Designing a minibinder against the molybdopterin synthase sulfur carrier subunit

The target is a bacterial molybdopterin synthase sulfur carrier subunit.

Target sequence: MATIRIPSTMRTLTRNQADVVIPGATVREVLANLDASYPGIGSKLLDERGAVRRYVNVFLNEDDIRALSELDTPVQDSDRLTLIPAMAGG

Starting binder sequence: SVRRALKRIFREVRRLLPSDDGRRRYRRILELLDAGQDSRALFVFATYVDEVHAALLASPNASQADIDRILTLFEAVGAVTEVLRAQ

Computed backbone of the complex, before any changes:
């Protein structure tokens, strides 16, 4: 289980929760399970090929996953994911 | 430059919601950039902008113009992100 910080621009999709707890052993799994729990959020985070949208930053703790193993980056129970859109509505 | 763009954006964000926390984050961002830790600098910057936006949404006295201005600053976060990723 990881804690995900939801950006303020997307919180209407998570019933106004700033933090949600989602299962998954990789970033890919966590984001897939996030979308399953809160339909609509996945399309704001991933493109049609399943890659993180260019205008979205995903941080594992304080490190951008692009500097790690991207969507295959392992996630531990103590980890926090932070989702940051680079553009409004994006 | 990235530092000039961040200085301008950060000054705007602090004007909308002034705080000592904002000064500490700006200084931390500059220290991280000087240390070559660009992704962590972006983390501090972007989370601060997001927190200000959330605080304005929660404030009964915040104007819609202030809220809309923070949304346009997320576009500036995107521009900084692209410059840092291109390096």

Every structure and outcome here is computed rather than measured, so treat each effect on binding as a plausible prediction.

1. Q: What happens when the binder's arginine 40 goes to lysine and leucine 71 to glutamate? A: The score is about level, and the starting sequence remains the working design. Lys40, on helix 3, keeps the salt bridge to target Asp63 but gives up arginine's packing against target Glu62. On helix 4, Glu71 loses only a glancing contact with target Thr9. A positive charge may be enough at position 40.

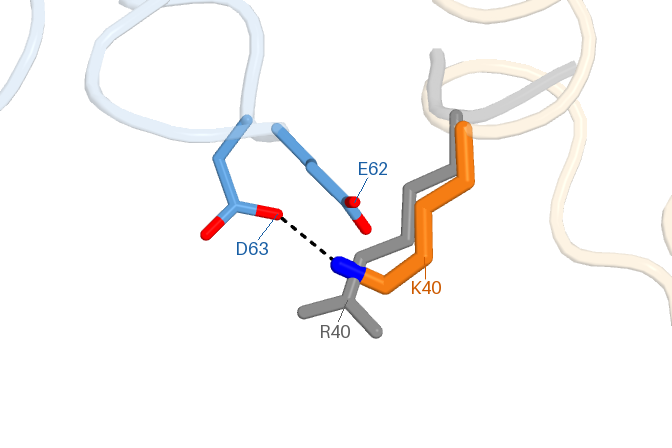
Arginine 40 to lysine beside target Glu62 and Asp63, with the old side chain gray, the new one orange and target residues blue. Only one of the repeated predictions is pictured each time, with dashes for its possible hydrogen bonds; a bond that most other predictions lack is treated as absent in the text.

2. Q: How does the design fare with histidine 53 to glutamine and phenylalanine 74 to asparagine? A: It is inferior by the score, and both mutations are dropped. Gln53, on helix 3, still hydrogen-bonds to target Ser8 but no longer packs against it. On helix 4, small, polar Asn74 loses the ring's contacts with target Thr9 and Met87, and binder Thr81 loses its hydrogen bond to target Asn57. Reduced packing is a likely cause, though either mutation could be responsible.

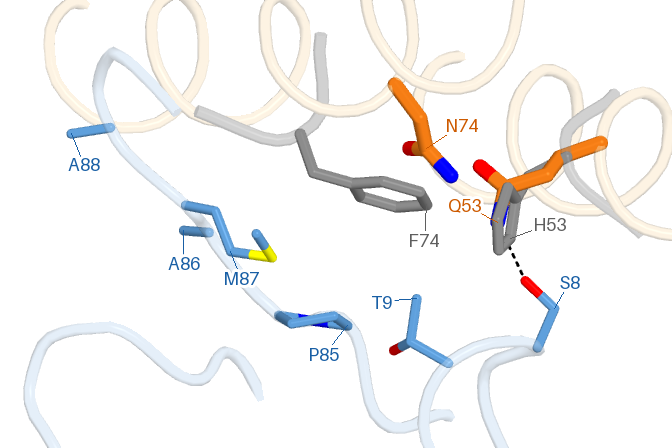
Phenylalanine 74 to asparagine and histidine 53 to glutamine, with target Ser8, Thr9 and Pro85 through Ala88.

3. Q: What about leucine 42 to tryptophan with histidine 53 to tyrosine? A: By the score this pair is inferior, so it is set aside. In the working design, Leu42 on helix 3 rests against target Phe59, and His53 meets target Ser8. The mutant cannot be placed reliably on the target. The larger rings may crowd the interface, but there are no dependable contacts to confirm that.

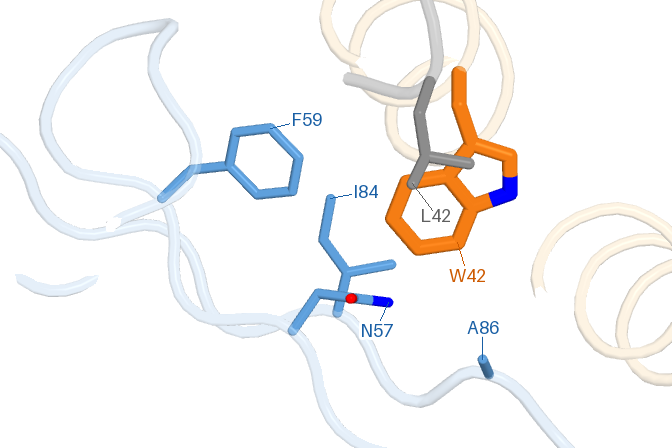
Leucine 42 to tryptophan, with target Asn57, Phe59, Ile84 and Ala86.

4. Q: What follows from glycine 78 to histidine and arginine 85 to lysine? A: The score hardly moves, and neither is kept. On helix 4, His78 gains packing against target Tyr55. Lys85 loses arginine's hydrogen bonds to target Asn57 and the backbone of Arg54 and Val56, plus the salt bridge to target Asp64, while staying near the positive target Arg66. Either gain and loss cancel, or neither matters much.

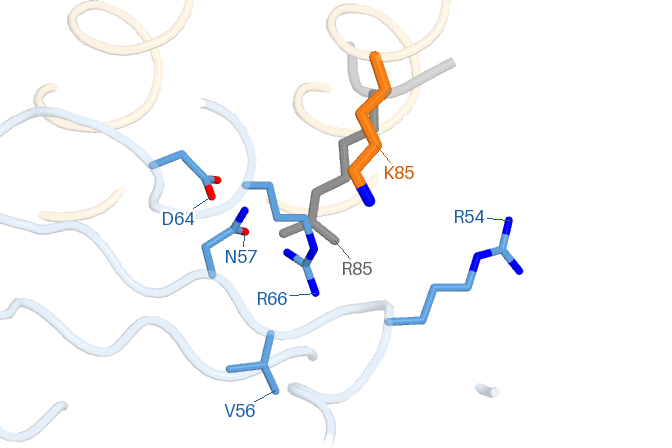
Arginine 85 to lysine, with target Arg54, Val56, Asn57, Asp64 and Arg66.

5. Q: How do arginine 40 to tyrosine and glutamate 51 to leucine compare with the working design? A: They are far inferior by the score and are discarded. Arg40 pairs with target Asp63, while Glu51 on helix 3 only grazes target Arg5. No trustworthy arrangement emerges for the mutant, so the loss of these complementary charges is only a possible explanation.

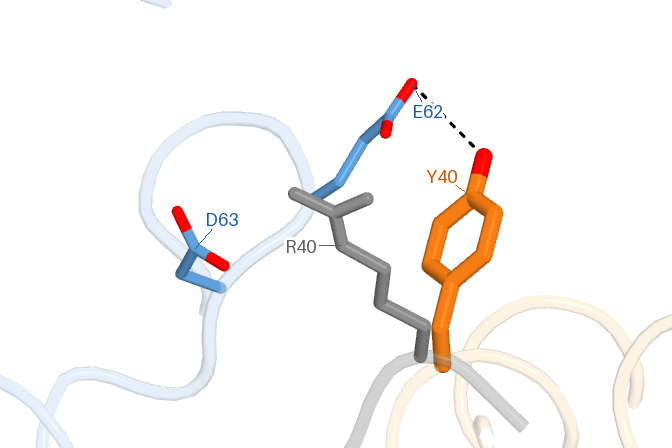
Arginine 40 to tyrosine, with target Glu62 and Asp63.

6. Q: What is the effect of serine 39 to phenylalanine with arginine 40 to isoleucine? A: The result is far inferior by the score, and the working design stands. Binder Ser39 lies at the edge of target Phe59 and the acidic run of Glu62, Asp63 and Asp64, which binder Arg40 engages. Hydrophobic side chains probably suit this charged patch poorly, although the mutant's placement is too uncertain to show it.

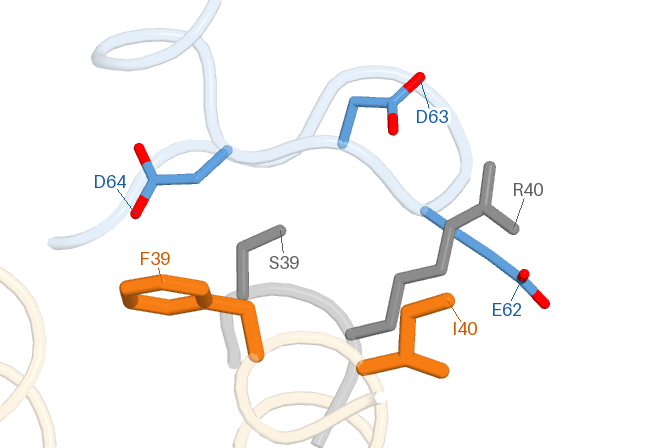
Arginine 40 to isoleucine and serine 39 to phenylalanine, with target Glu62, Asp63 and Asp64.

7. Q: What does aspartate 38 to tyrosine do? A: It leaves the score essentially unchanged and is not carried forward. Neither side chain at this helix 3 position makes lasting contact with the target. Binder Asp50 picks up packing against target Ile84, with no evident benefit.

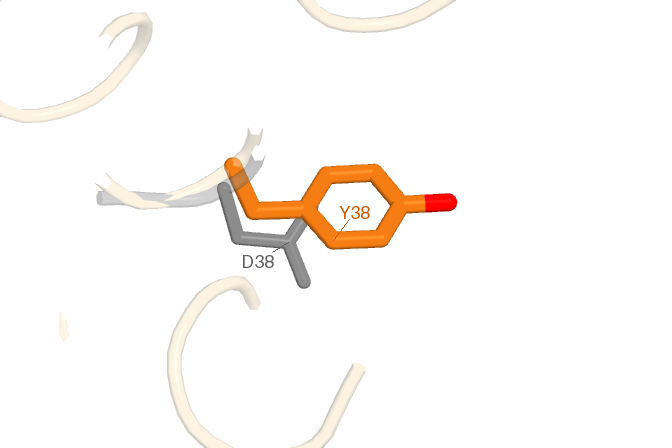
Aspartate 38 to tyrosine, with no target residue near enough to draw.

8. Q: How does phenylalanine 74 to leucine turn out? A: The two designs are comparable by the score, so Phe74 stays. Leu74 only brushes target Thr9 and loses target Met87, and binder Thr81 again loses its bond to target Asn57. Similar losses occur in round 2, which suggests that the setback there comes from asparagine's polarity or from replacing His53.

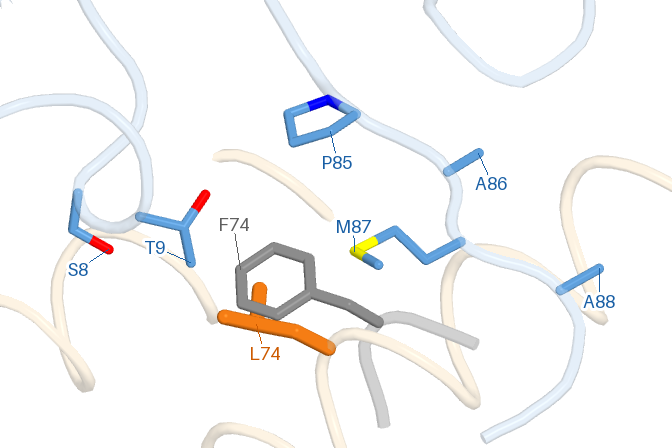
Phenylalanine 74 to leucine, with target Ser8, Thr9 and Pro85 through Ala88.

9. Q: What comes of leucine 42 to phenylalanine and phenylalanine 43 to valine? A: This variant is inferior by the score and is not kept. Both new residues touch target Phe59, but Val43 lacks the ring's reach to target Glu62 and Thr82. Binder Glu51 gains packing against target Arg5, while His53, Phe74 and Thr81 lose contacts with target Ser8, Met87 and Asn57, respectively. A ring at 42 apparently cannot stand in for one at 43.

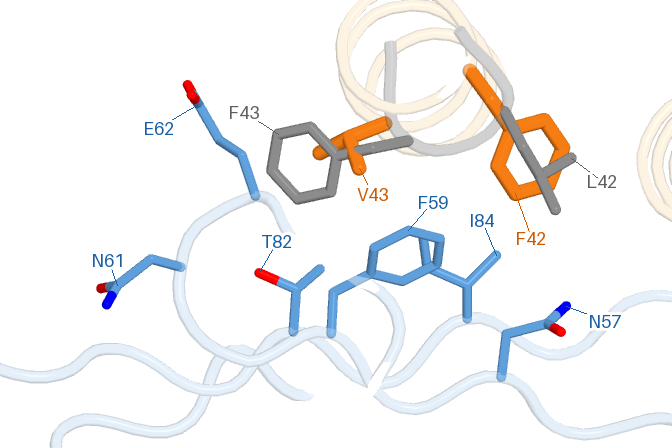
Phenylalanine 43 to valine and leucine 42 to phenylalanine, with target residues including Phe59, Glu62 and Thr82.

10. Q: What happens with glutamate 51 to aspartate? A: The mutant is superior by the score and becomes the working design. Where Glu51 only skims target Arg5, Asp51 forms a salt bridge with it. Binder Thr47 now packs against that arginine, and binder Asp50 against target Ile84. Since the charge is the same, the shorter side chain probably positions its carboxylate better for this target strand.

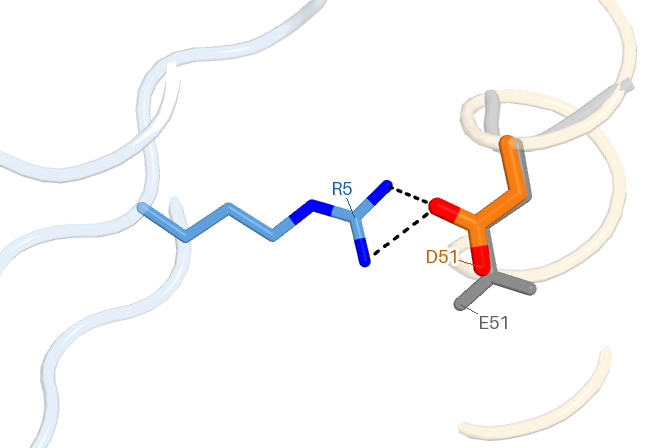
Glutamate 51 to aspartate, with target Arg5.

11. Q: Where do aspartate 51 to glutamate and valine 77 to glutamine lead? A: To a design far inferior by the score, so Asp51 and Val77 remain. The salt bridge from position 51 to target Arg5 disappears, along with the packing gained in round 10. On helix 4, Val77 sits against target Ala86, whereas Gln77 scarcely reaches target Ile84 and Pro85. Binder Glu75 also loses target Met87, though Arg85 gains packing against target Arg54. The drop exceeds the earlier gain, suggesting that a polar residue at 77 adds its own cost.

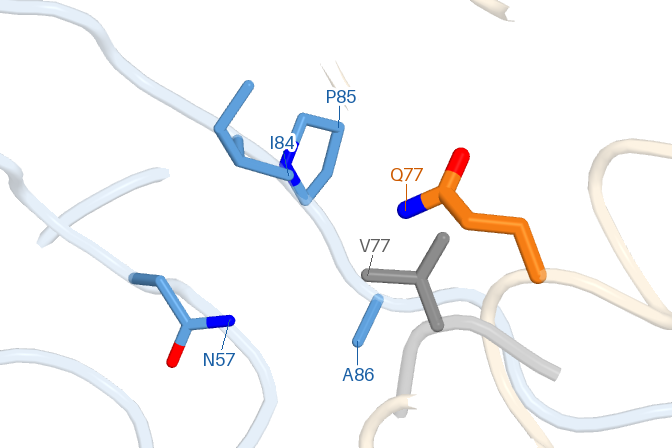
Valine 77 to glutamine, with target Asn57, Ile84, Pro85 and Ala86.

12. Q: How does the design respond to leucine 42 to methionine and aspartate 50 to asparagine? A: By the score it is far inferior, and both are rejected. Position 42 has only marginal contact before and after. Asn50, on helix 3, keeps the hydrogen bonds to target Ser8 but loses the salt bridges to target Arg5 and Arg11 and much of the packing. Binder Thr47 and Thr81 lose contacts too. The missing negative charge is the likeliest cause, although it is not tested alone.

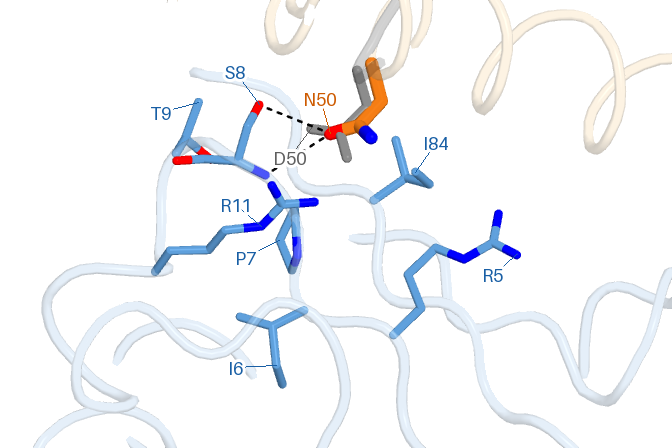
Aspartate 50 to asparagine, with target Arg5 through Thr9, Arg11 and Ile84.

13. Q: What about phenylalanine 43 to glutamate with glycine 78 to glutamine? A: The pair proves far inferior by the score and is dropped. Glu43 still touches target Phe59 and hydrogen-bonds to target Thr82, but it puts a negative charge beside target Glu62. Gln78 adds a hydrogen bond to target Asn57 and packing against Ala86, while binder Asp50 and His53 lose packing. Repulsion and the missing ring plausibly outweigh the new bonds, though Gln78 may share the blame.

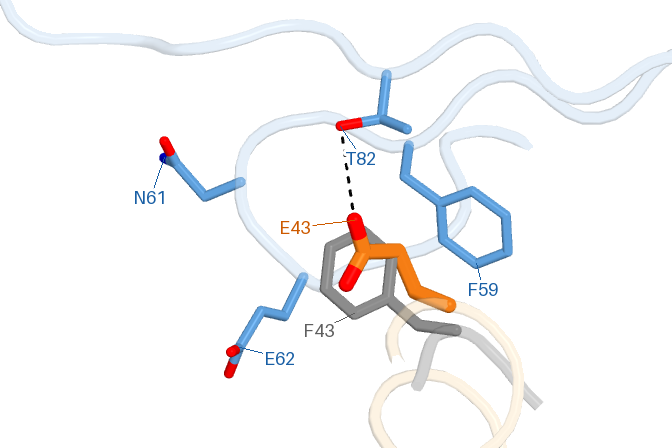
Phenylalanine 43 to glutamate, with target Phe59, Asn61, Glu62 and Thr82.

14. Q: What results from isoleucine 9 to arginine and valine 77 to isoleucine? A: This design is far superior by the score, and both mutations enter the working design. Position 9, on helix 1, has no persistent target contact either way. Ile77 keeps valine's contact with target Ala86 and extends to target Ile84. Fuller coverage of that hydrophobic surface is the natural inference, but an indirect contribution from Arg9 cannot be excluded.

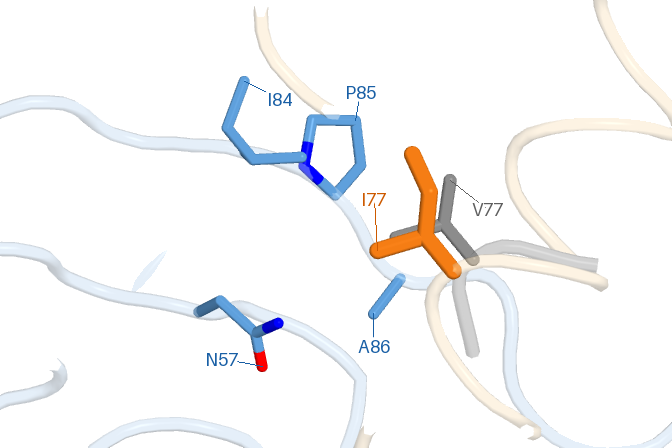
Valine 77 to isoleucine, with target Asn57, Ile84, Pro85 and Ala86.

15. Q: How do arginine 14 to glutamate and glutamate 75 to glycine fare? A: Together they are superior by the score and are carried forward. Position 14, on helix 1, stays off the interface. Gly75 trades packing against target Met87 for faint contact with the loop from Ala86 to Ala88. New hydrogen bonds join the backbones of binder Gly78 and target Ala86, and link binder Arg85 to the backbone of target Arg54. Removing the side chain may let the loop settle against helix 4, although Glu14 could also contribute.

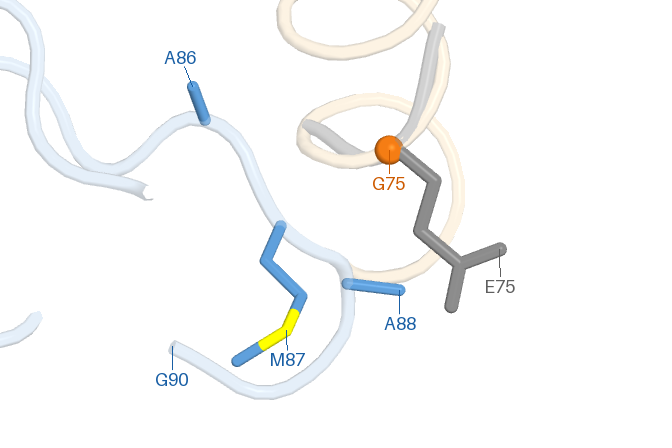
Glutamate 75 to glycine, with target Ala86, Met87, Ala88 and Gly90.

16. Q: What is the effect of arginine 85 to alanine? A: The score is about the same, and Arg85 is retained. Ala85 gives up the hydrogen bond to target Arg54 and the packing against target Arg66, and binder Phe74 loses a backbone hydrogen bond with target Met87. The mutation also removes a positive charge near both target arginines, which may offset those losses.

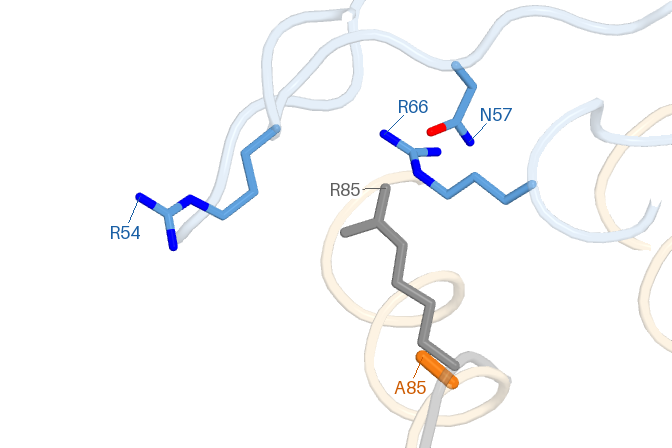
Arginine 85 to alanine, with target Arg54, Asn57 and Arg66.

The best design overall comes from round 15. It carries isoleucine 9 to arginine, arginine 14 to glutamate, glutamate 51 to aspartate, glutamate 75 to glycine and valine 77 to isoleucine. It is far superior to the start by the score, and its interface is predicted with confidence.

Final binder sequence: SVRRALKRRFREVERLLPSDDGRRRYRRILELLDAGQDSRALFVFATYVDDVHAALLASPNASQADIDRILTLFGAIGAVTEVLRAQ

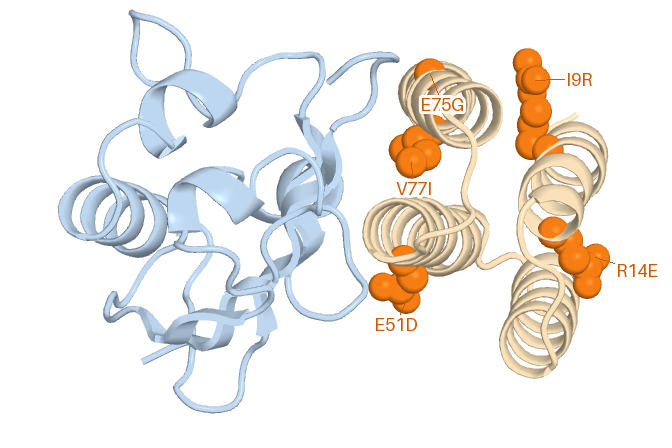
The final complex, with the target pale blue, the binder pale orange and side chains that differ from the start as orange spheres.

Because most mutations come in pairs, the preferences of single positions are largely inferred. On binder helix 3, the predictions favor matched charges: Asp50 facing target Arg5 and Arg11, aspartate over glutamate at 51 facing target Arg5, and arginine or lysine at 40 facing target Asp63. They also favor an aromatic ring at 43, spanning target Phe59, Glu62 and Thr82, and keeping His53 against target Ser8 and Thr9.

On helix 4, they favor a close fit to the target stretch from Ile84 to Met87, with isoleucine at 77, a hydrophobic residue at 74, and glycine at 75, which accompanies a backbone hydrogen bond at Gly78. Position 85 tolerates change despite its contacts.

The predictions disfavor designs that neutralize Asp50, replace the positive charge at 40 with a hydrophobic group, put a large ring at 42, make 43 small or acidic, or place a polar side chain at 77.